# An antibody meets a BON domain protein

We begin with an antibody Fv whose three heavy-chain CDR loops rest against a largely helical face of a BON domain-containing protein from Myxococcia. Every structure and every judgement about binding here is computed, not measured.

Our target is: MMHLDRPYEFDDDEARTRLRALADYWHAKHGIAATWTEDEVTLSGRVKGVKFEGRVQIGGGHVKAEVKAGFLAEKLGGRHYVQRKLDDYLDPAKTIEALQARVPR

The starting design is: VH: QVQLVESGGGVVQPGRSLRLSCAASGFLVDYFKMHWVRQAPGKGLEWVALIRPILEKKYYADSVKGRFTISRDNSKNTVYLQVNTLRAEDTALYYCARAAYRSARPRGIWFDYWGQGTLVTVSS VL: QSVLTQPPSVSAAPGQMVTISCSGSSSNIGRYGVSWYQHLPGTAPKLLIYDDSKRPSGIPDRFSGSKSGTSVTLGITGLQTGDEADYYCGTARKGHKRAVFGGGTKLTVL

Predicted structure:
């Protein structure tokens, strides 16, 4: 179980929309399913055959992720990949429009 | 190029209904807070309704609550305002507007893109 | 009566400067950022100023905004005849879900 915590300084709706863009990207690229509530997104699917489950909480200026993947996926840099994506999508220098445009059609 | 185009206005009798549409291009409507704002003849701007991204949470001005319903259809990239039980005071030019993501603090609301509006006239 | 109070009209000559005030309360302007809109009849409103004093891309620096307590001011320098329009302040209330606007100010360039 990986635990990540990424602070942000914009409002919670902007953080939620940025994570929506990331979830849409993962859905298009990897078939990952996302289920949204006000404060949380639940992610599930398979990436390169490995079962992936994630729970991401959004609020109070923090994105907090709990990611369950196979032991080997965690050892092979899965934590680093998820951290890098959070840093990228929560970077205030990136616009919502630019992040949305990354989603394959 | 971001564009909002409203339609569905017309002349109707009191108590009747209309469905206003706001077709968006250049962005996806369910990524943004989308609003309706109206302007009665000779009057200023009046906020009407909000639909929030993702979960369709909806908020209304007290003057229209219970009579108006905001909604969206993501497959058509369109926001709607169902305007029911129309009254003479609902006569207005109805604008669709997109809220911007440009401020962390203090928190606020500002509209970076607006449509040209669609006119609703309630007349006997 | 509008929640936010603006003068109904202001006027000045081309090349001059004008200010437009907008007064509110601690529950709106005193708590939330303020925006200003230019509205030429027959067109869509246009955002001039957001978050009290910031300009969106494409808005010239002769438009400025400031806040003091529960009041804000739009400043326009180097007035042009094309600046003749209605001007509205706007802000949030009730936890930033609901927008409110001033009654509007008609600018006449003489």
């Amino acid at each position: 179980m990986m635990h990540l915590d990424r602070p942000y300084e914009f409002d919670d709706d902007e953080a939620r929309t940025r994570l929506r863009a990331l979830a849409d990207y993962w859905h298009a690229k990897h078939g990952i399913a996302a289920t949204w509530t006000e404060d949380e997104v639940t992610l599930s699917g398979r990436v390169k055959g490995v079962k992936f489950e994630g729970r991401v909480q959004i609020g109070g200026g923090h994105v907090k992720a709990e990611v369950k993947a196979g032991f080997l996926a965690e050892k092979l840099g899965g934590r680093h990949y998820v951290q890098r994506k959070l840093d990228d999508y929560l970077d205030p220098a990136k616009t919502i429009e630019a992040l949305q445009a990354r989603v394959p059609r | 190029q971001v564009q909002l185009v409203e339609s569905g206005g017309g002349v109707v009798q009191p108590g009747r209904s209309l469905r206003l549409s706001c077709a968006a291009s250049g962005f996806l409507v369910d990524y943004f807070k989308m609003h309706w704002v109206r302007q009665a003849p000779g009057k200023g701007l009046e906020w009407v309704a909000l639909i929030r991204p993702i979960l369709e949470k909806k908020y209304y001005a007290d003057s229209v609550k219970g009579r108006f319903t905001i909604s969206r259809d993501n497959s058509k990239n369109t926001v709607y305002l169902q305007v029911n039980t129309l009254r003479a005071e609902d006569t207005a030019l109805y604008y669709c507007a997109r809220a911007a993501y440009r401020s962390a603090r203090p928190r606020g609301i500002w509209f970076d893109y607006w449509g040209q509006g669609t006119l609703v006239t309630v007349s006997s | 009566q509008s929640v936010l109070t603006q003068p109904p009209s202001v006027s000045a000559a081309p090349g001059q400067m004008v200010t437009i005030s907008c007064s509110g309360s601690s529950s709106n302007i005193g708590r939330y950022g303020v925006s200003w809109y230019q509205h030429l009849p027959g067109t869509a409103p246009k955002l001039l100023i957001y978050d009290d004093s910031k300009r969106p891309s494409g808005i010239p620096d002769r438009f400025s905004g400031s806040k003091s307590g529960t009041s804000v001011t739009l400043g326009i320098t180097g007035l042009q005849t094309g600046d003749e329009a209605d001007y509205y302040c706007g802000t949030a209330r009730k936890g930033h879900k609901r927008a409110v606007f001033g009654g509007g100010t008609k600018l006449t360039v003489l």

Numbering runs sequentially along each chain. In the middle of the interface, heavy Y31 and Y101 both lie against target T17. Heavy I54 and L55 cover a strand around target W36, while heavy L28 rests on target Q100. Salt bridges link heavy K33, R52, K57 and R98 to acidic target residues, and heavy D30 to target R20.

Each mutant is made from, and compared with, the best design so far, which we call the baseline.

## The central tyrosines and their surroundings

Take heavy Y101K first. Predicted affinity falls sharply. The tyrosine lies against target D13, E14, T17 and I96 and hydrogen-bonds to T17, whereas the lysine mutant cannot be placed reliably on the target. Even beside acidic residues, a positive charge apparently cannot replace the ring.

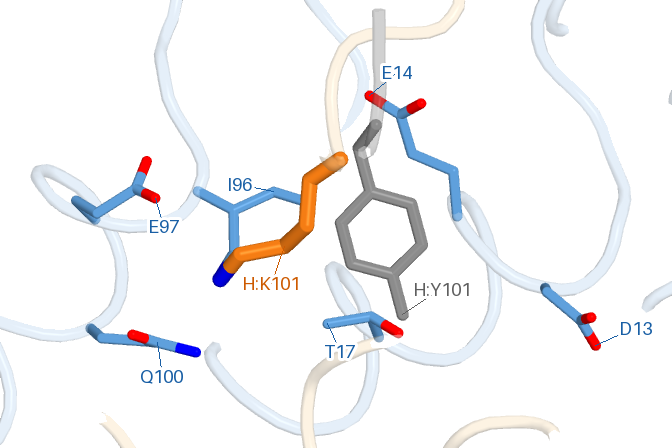
Heavy Y101K is shown with the old side chain gray, the new one orange, and target D13, E14, T17 and I96 blue. Dashes in these pictures mark polar contacts in a single prediction; only those that persist from model to model count as bonds in the text.

Now combine heavy L28Y, R52P and Y101F. This mutant is expected to be a weaker binder. Heavy Y28 and D30 pick up target R105, but proline gives up the salt bridges to target D13 and E38. Phenylalanine stays against target E14, T17 and I96, losing D13 and the hydrogen bond to T17. The losses seem to outweigh the gains, though we cannot divide the blame.

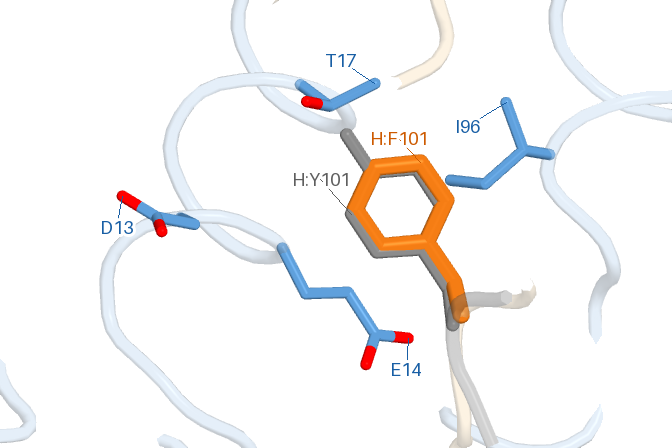
Heavy Y101F appears beside target D13, E14, T17 and I96.

With heavy Y101R, we expect a far weaker binder. Arginine offers a flat end and hydrogen-bond donors, yet no convincing complex emerges. The surface between target T17 and I96 probably prefers an uncharged aromatic ring.

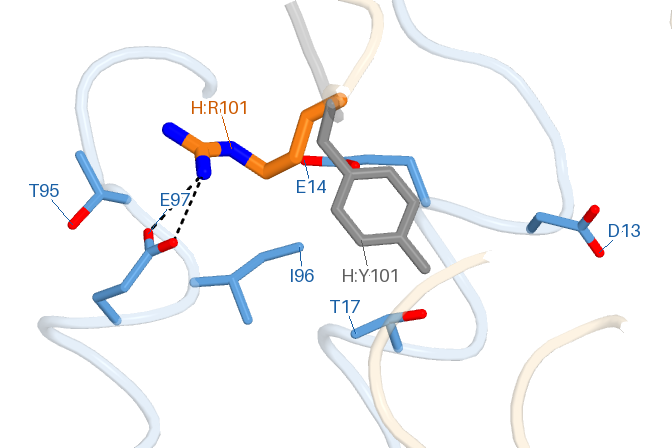
Heavy Y101R is drawn with target D13, E14, T17, I96 and E97.

At the other tyrosine, heavy Y31W makes predicted affinity fall steeply. Heavy Y31 nestles among target T17, R20, A21 and Q100 and hydrogen-bonds to D24. With tryptophan, the binding arrangement becomes uncertain. Aromatic character alone seems insufficient, perhaps because the indole is bulkier and lacks the hydroxyl.

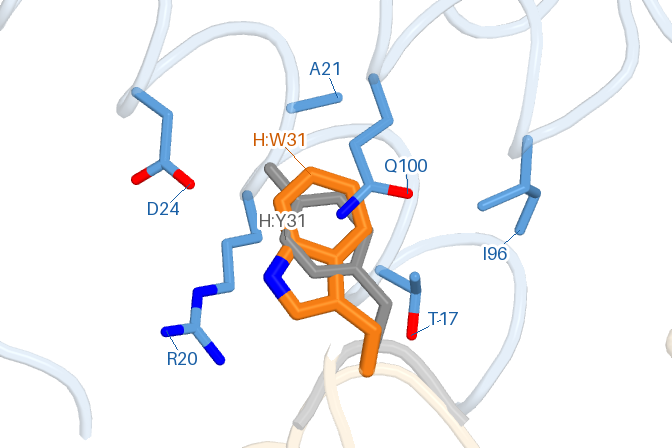
Target T17, R20, A21, D24 and Q100 surround heavy Y31W.

## The CDR-H2 edge and neighbouring loops

Heavy R52S is expected to give a weaker binder. Arginine pairs with target D13 and E38, although it also sits near the positive target R16. Serine only grazes D13, and heavy L55 trades target W36 for R16. Despite some new packing elsewhere, the likely cost is losing a positive charge that reaches the acids.

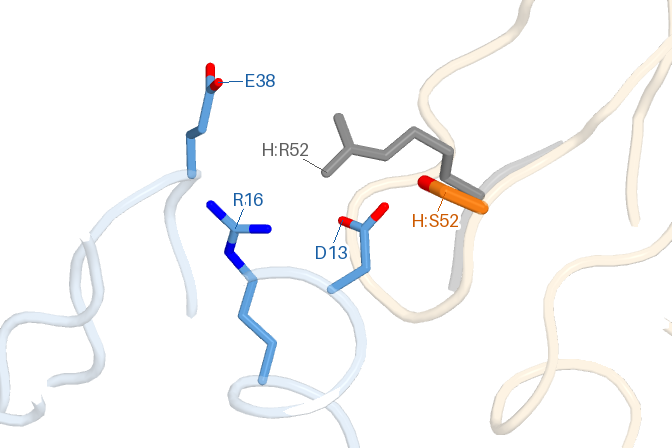
Heavy R52S is shown with target D13, R16 and E38.

Next come heavy I54V, R105K and R107G together, and predicted affinity rises. Valine, one carbon smaller, keeps isoleucine's contacts with target R16, R20 and W36. Heavy position 105 has no lasting contact before or after, and glycine at heavy 107 removes only a glancing touch on target D11.

Around them, heavy L28 gains a backbone hydrogen bond to target Q100, heavy F32 reaches target E97, and heavy L55 reaches target R16, while heavy Y31 loses its backbone hydrogen bond to target T17. The loops may be settling into a better fit, but no single substitution can take the credit. All three enter the baseline.

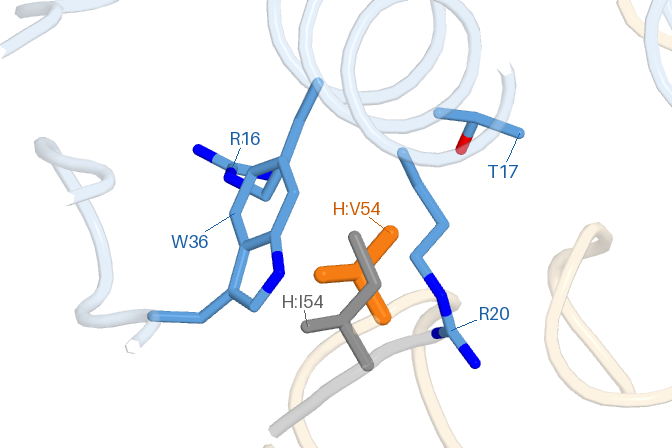
Heavy I54V appears with target R16, T17, R20 and W36.

On this baseline, heavy Y31R brings a large fall in predicted affinity. Arginine could in principle pair with target D24, the tyrosine's hydrogen-bond partner, but no dependable placement is found. Plausibly the ring's packing is missed, and the new charge is unwelcome beside target R20.

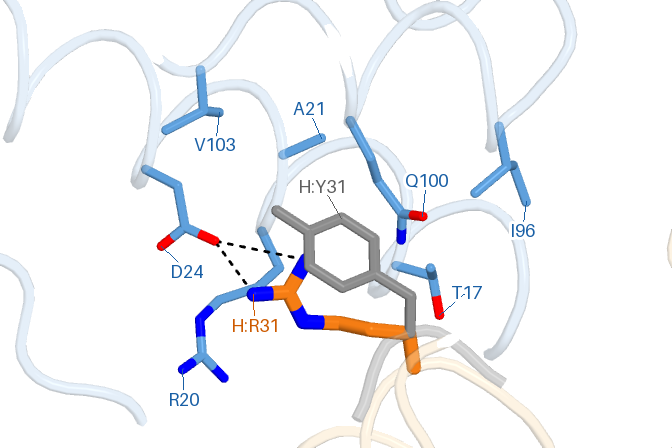
Heavy Y31R is drawn among target T17, R20, A21, D24, I96 and Q100.

Within CDR-H2, the mutant carrying heavy P53V, L55Y and K57H is expected to be a weaker binder. Valine, like proline, only skims the target. Tyrosine keeps target T37 and E38 but loses leucine's contacts with R16 and W36. Histidine settles against target E38, which the lysine only brushes in this baseline. A poorer fit at heavy 55 is a reasonable suspect, though it is not tested alone.

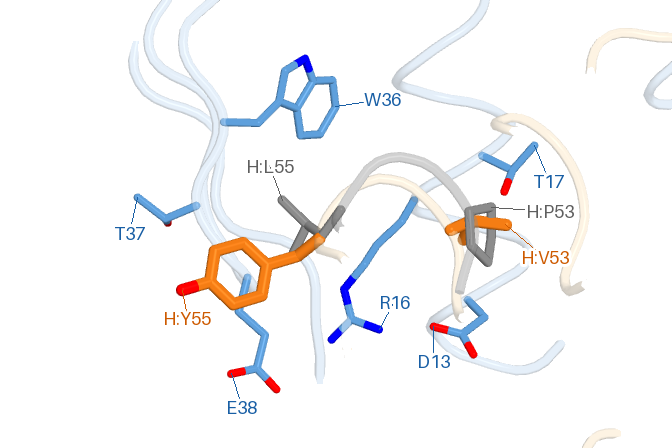
Heavy L55Y and P53V are shown with target D13, R16, T17, W36, T37 and E38.

## The helical face and its border

Put heavy Y31S, P53S and V54L together, and predicted affinity falls a long way. There is no trustworthy complex to inspect. Serine is probably too short to span the tyrosine's site from target D24 to I96, but removing the proline or enlarging the residue against target W36 could also contribute.

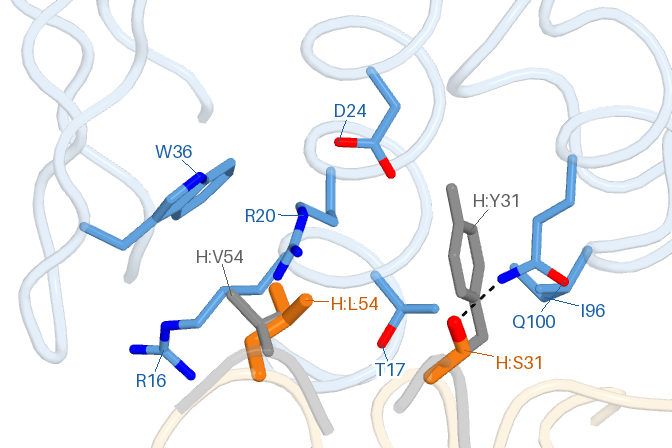
Heavy Y31S and V54L appear with target R16, T17, R20, D24, W36 and I96.

The combination of heavy Y31N, K33R and Y101K is expected to be a much weaker binder. Both rings leave target T17, and the antibody has no well-defined position. Arginine preserves the charge that heavy K33 presents to target D11 and D13, so the missing tyrosines are the likelier cause, especially given heavy Y101K on its own.

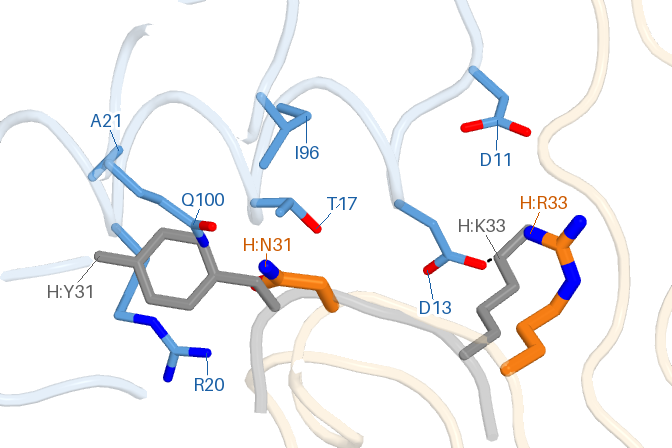
Heavy Y31N and K33R are drawn with target D11, D13, T17, R20 and A21.

With heavy R102N, predicted affinity is essentially unchanged. The arginine hydrogen-bonds to the backbone of target P92 but lies near the positive target R18. Asparagine does neither and merely brushes target E14. Losing a bond and relieving a repulsion may cancel out, and the baseline keeps its arginine.

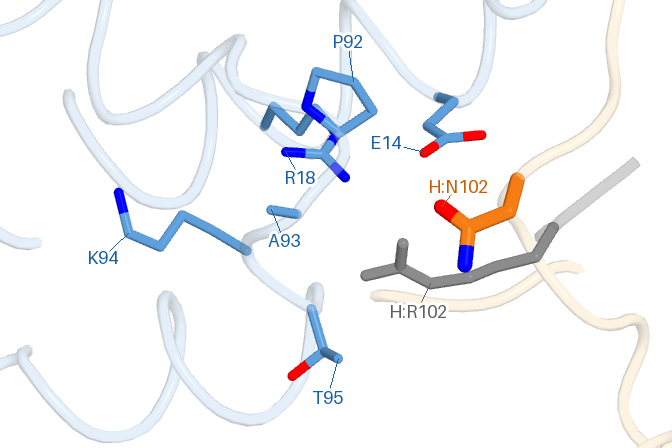
Heavy R102N is shown near target E14, R18 and P92.

For heavy Y31L, R98Y and Y101L, the fall in predicted affinity is large. Leucines cannot make the tyrosines' side-chain hydrogen bonds to target D24 and T17, and heavy 98 loses the charge that pairs with target E97. No reliable complex results, which suggests that hydrophobic bulk cannot replace this set of interactions.

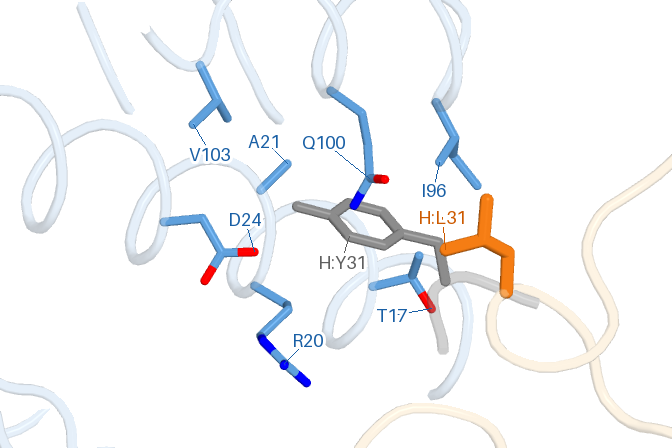
Heavy Y31L appears among target T17, R20, A21, D24, I96 and Q100.

In CDR-H1, heavy F27H, Y31H and F32M together are expected to make a far weaker binder. In the baseline, heavy F27 hardly reaches target Q100, while heavy F32 lies against target I96 and E97. The mutant's placement is unresolved. Histidine may be too short to reach target D24 as tyrosine does, though either phenylalanine could matter too.

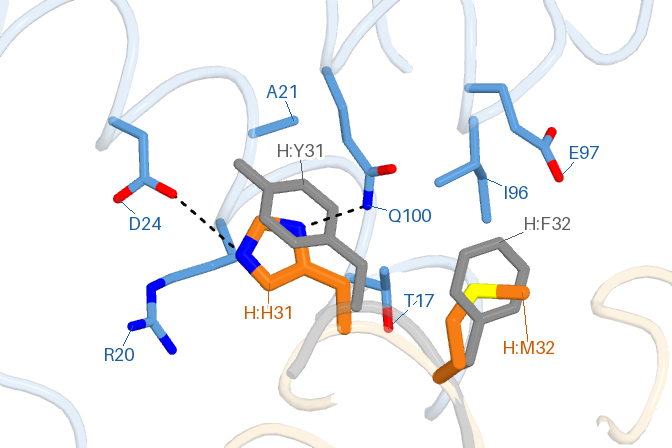
Heavy Y31H and F32M are shown with target R20, D24, I96, E97 and Q100.

## The target's C-terminal tail and acidic patch

Heavy L28Y on its own is expected to give a stronger binder. Tyrosine keeps leucine's packing and backbone hydrogen bond with target Q100, then extends to target R105, lying against it and hydrogen-bonding to its backbone. Heavy D30 gains a salt bridge to that same arginine.

This hold on the tail seems to outweigh losing the contacts of heavy K33 with target D11 and heavy L55 with target R16. It also suggests that heavy R52P, Y101F or both account for the earlier result with this substitution. Heavy Y28 joins the baseline.

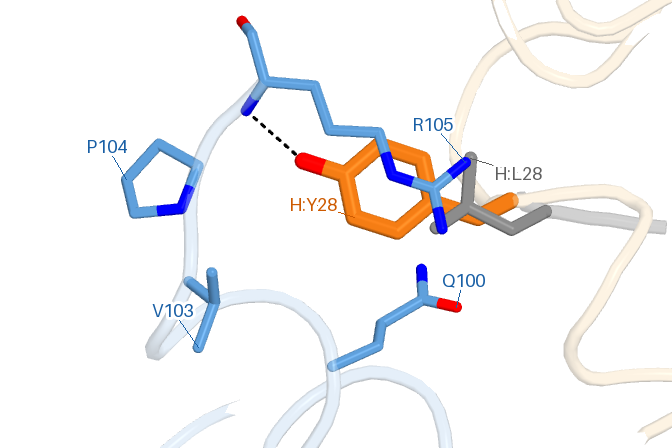
Heavy L28Y is drawn with target Q100, V103, P104 and R105.

Now take heavy R52K, for which predicted affinity rises. In this baseline the arginine pairs with target D13 while sitting close to target R16. Lysine keeps the salt bridge, adds packing against D13 and no longer crowds R16. Its compact charged tip probably preserves the attraction with less repulsion, although heavy D112 now lies near the similarly charged target E97. We keep the lysine.

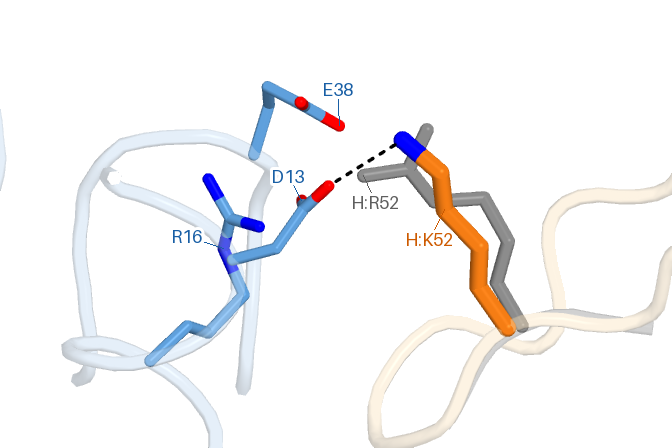
Heavy R52K appears beside target D13, R16 and E38.

## The whole interface

The best design carries heavy L28Y, R52K, I54V, R105K and R107G, with the light chain unchanged. It is expected to be a much stronger binder than the starting design, and its interface is modelled with confidence.

Its sequence is: VH: QVQLVESGGGVVQPGRSLRLSCAASGFYVDYFKMHWVRQAPGKGLEWVALIKPVLEKKYYADSVKGRFTISRDNSKNTVYLQVNTLRAEDTALYYCARAAYRSAKPGGIWFDYWGQGTLVTVSS VL: QSVLTQPPSVSAAPGQMVTISCSGSSSNIGRYGVSWYQHLPGTAPKLLIYDDSKRPSGIPDRFSGSKSGTSVTLGITGLQTGDEADYYCGTARKGHKRAVFGGGTKLTVL

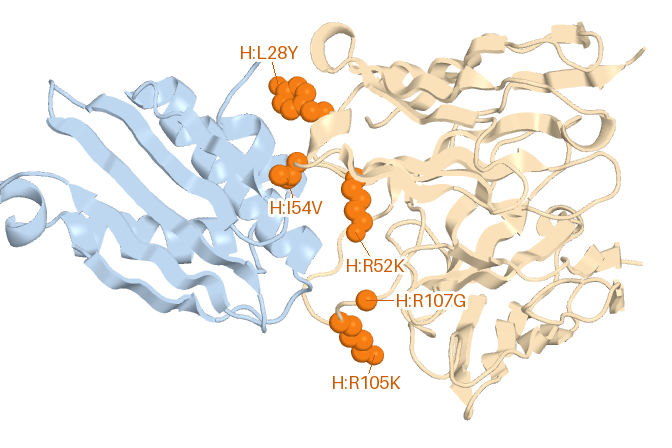
The final complex has the target in pale blue, the binder in pale orange, and side chains that differ from the start as orange spheres.

So what does this target want? The predictions favor tyrosines at heavy 31 and 101, with rings against the helices and hydrogen bonds to target D24 and T17. They favor another tyrosine at heavy 28, reaching the target's tail alongside the acidic heavy D30, and a positive residue at heavy 52, preferably lysine, facing target D13.

The best design also has aliphatic residues at heavy 54 and 55 against target W36, and positive charges at heavy 33, 57 and 98 opposite target acids, although none of these positions is tested alone. The predictions argue against replacing heavy Y31, even with another aromatic residue, against putting a positive charge at heavy 101, and against removing the one at heavy 52.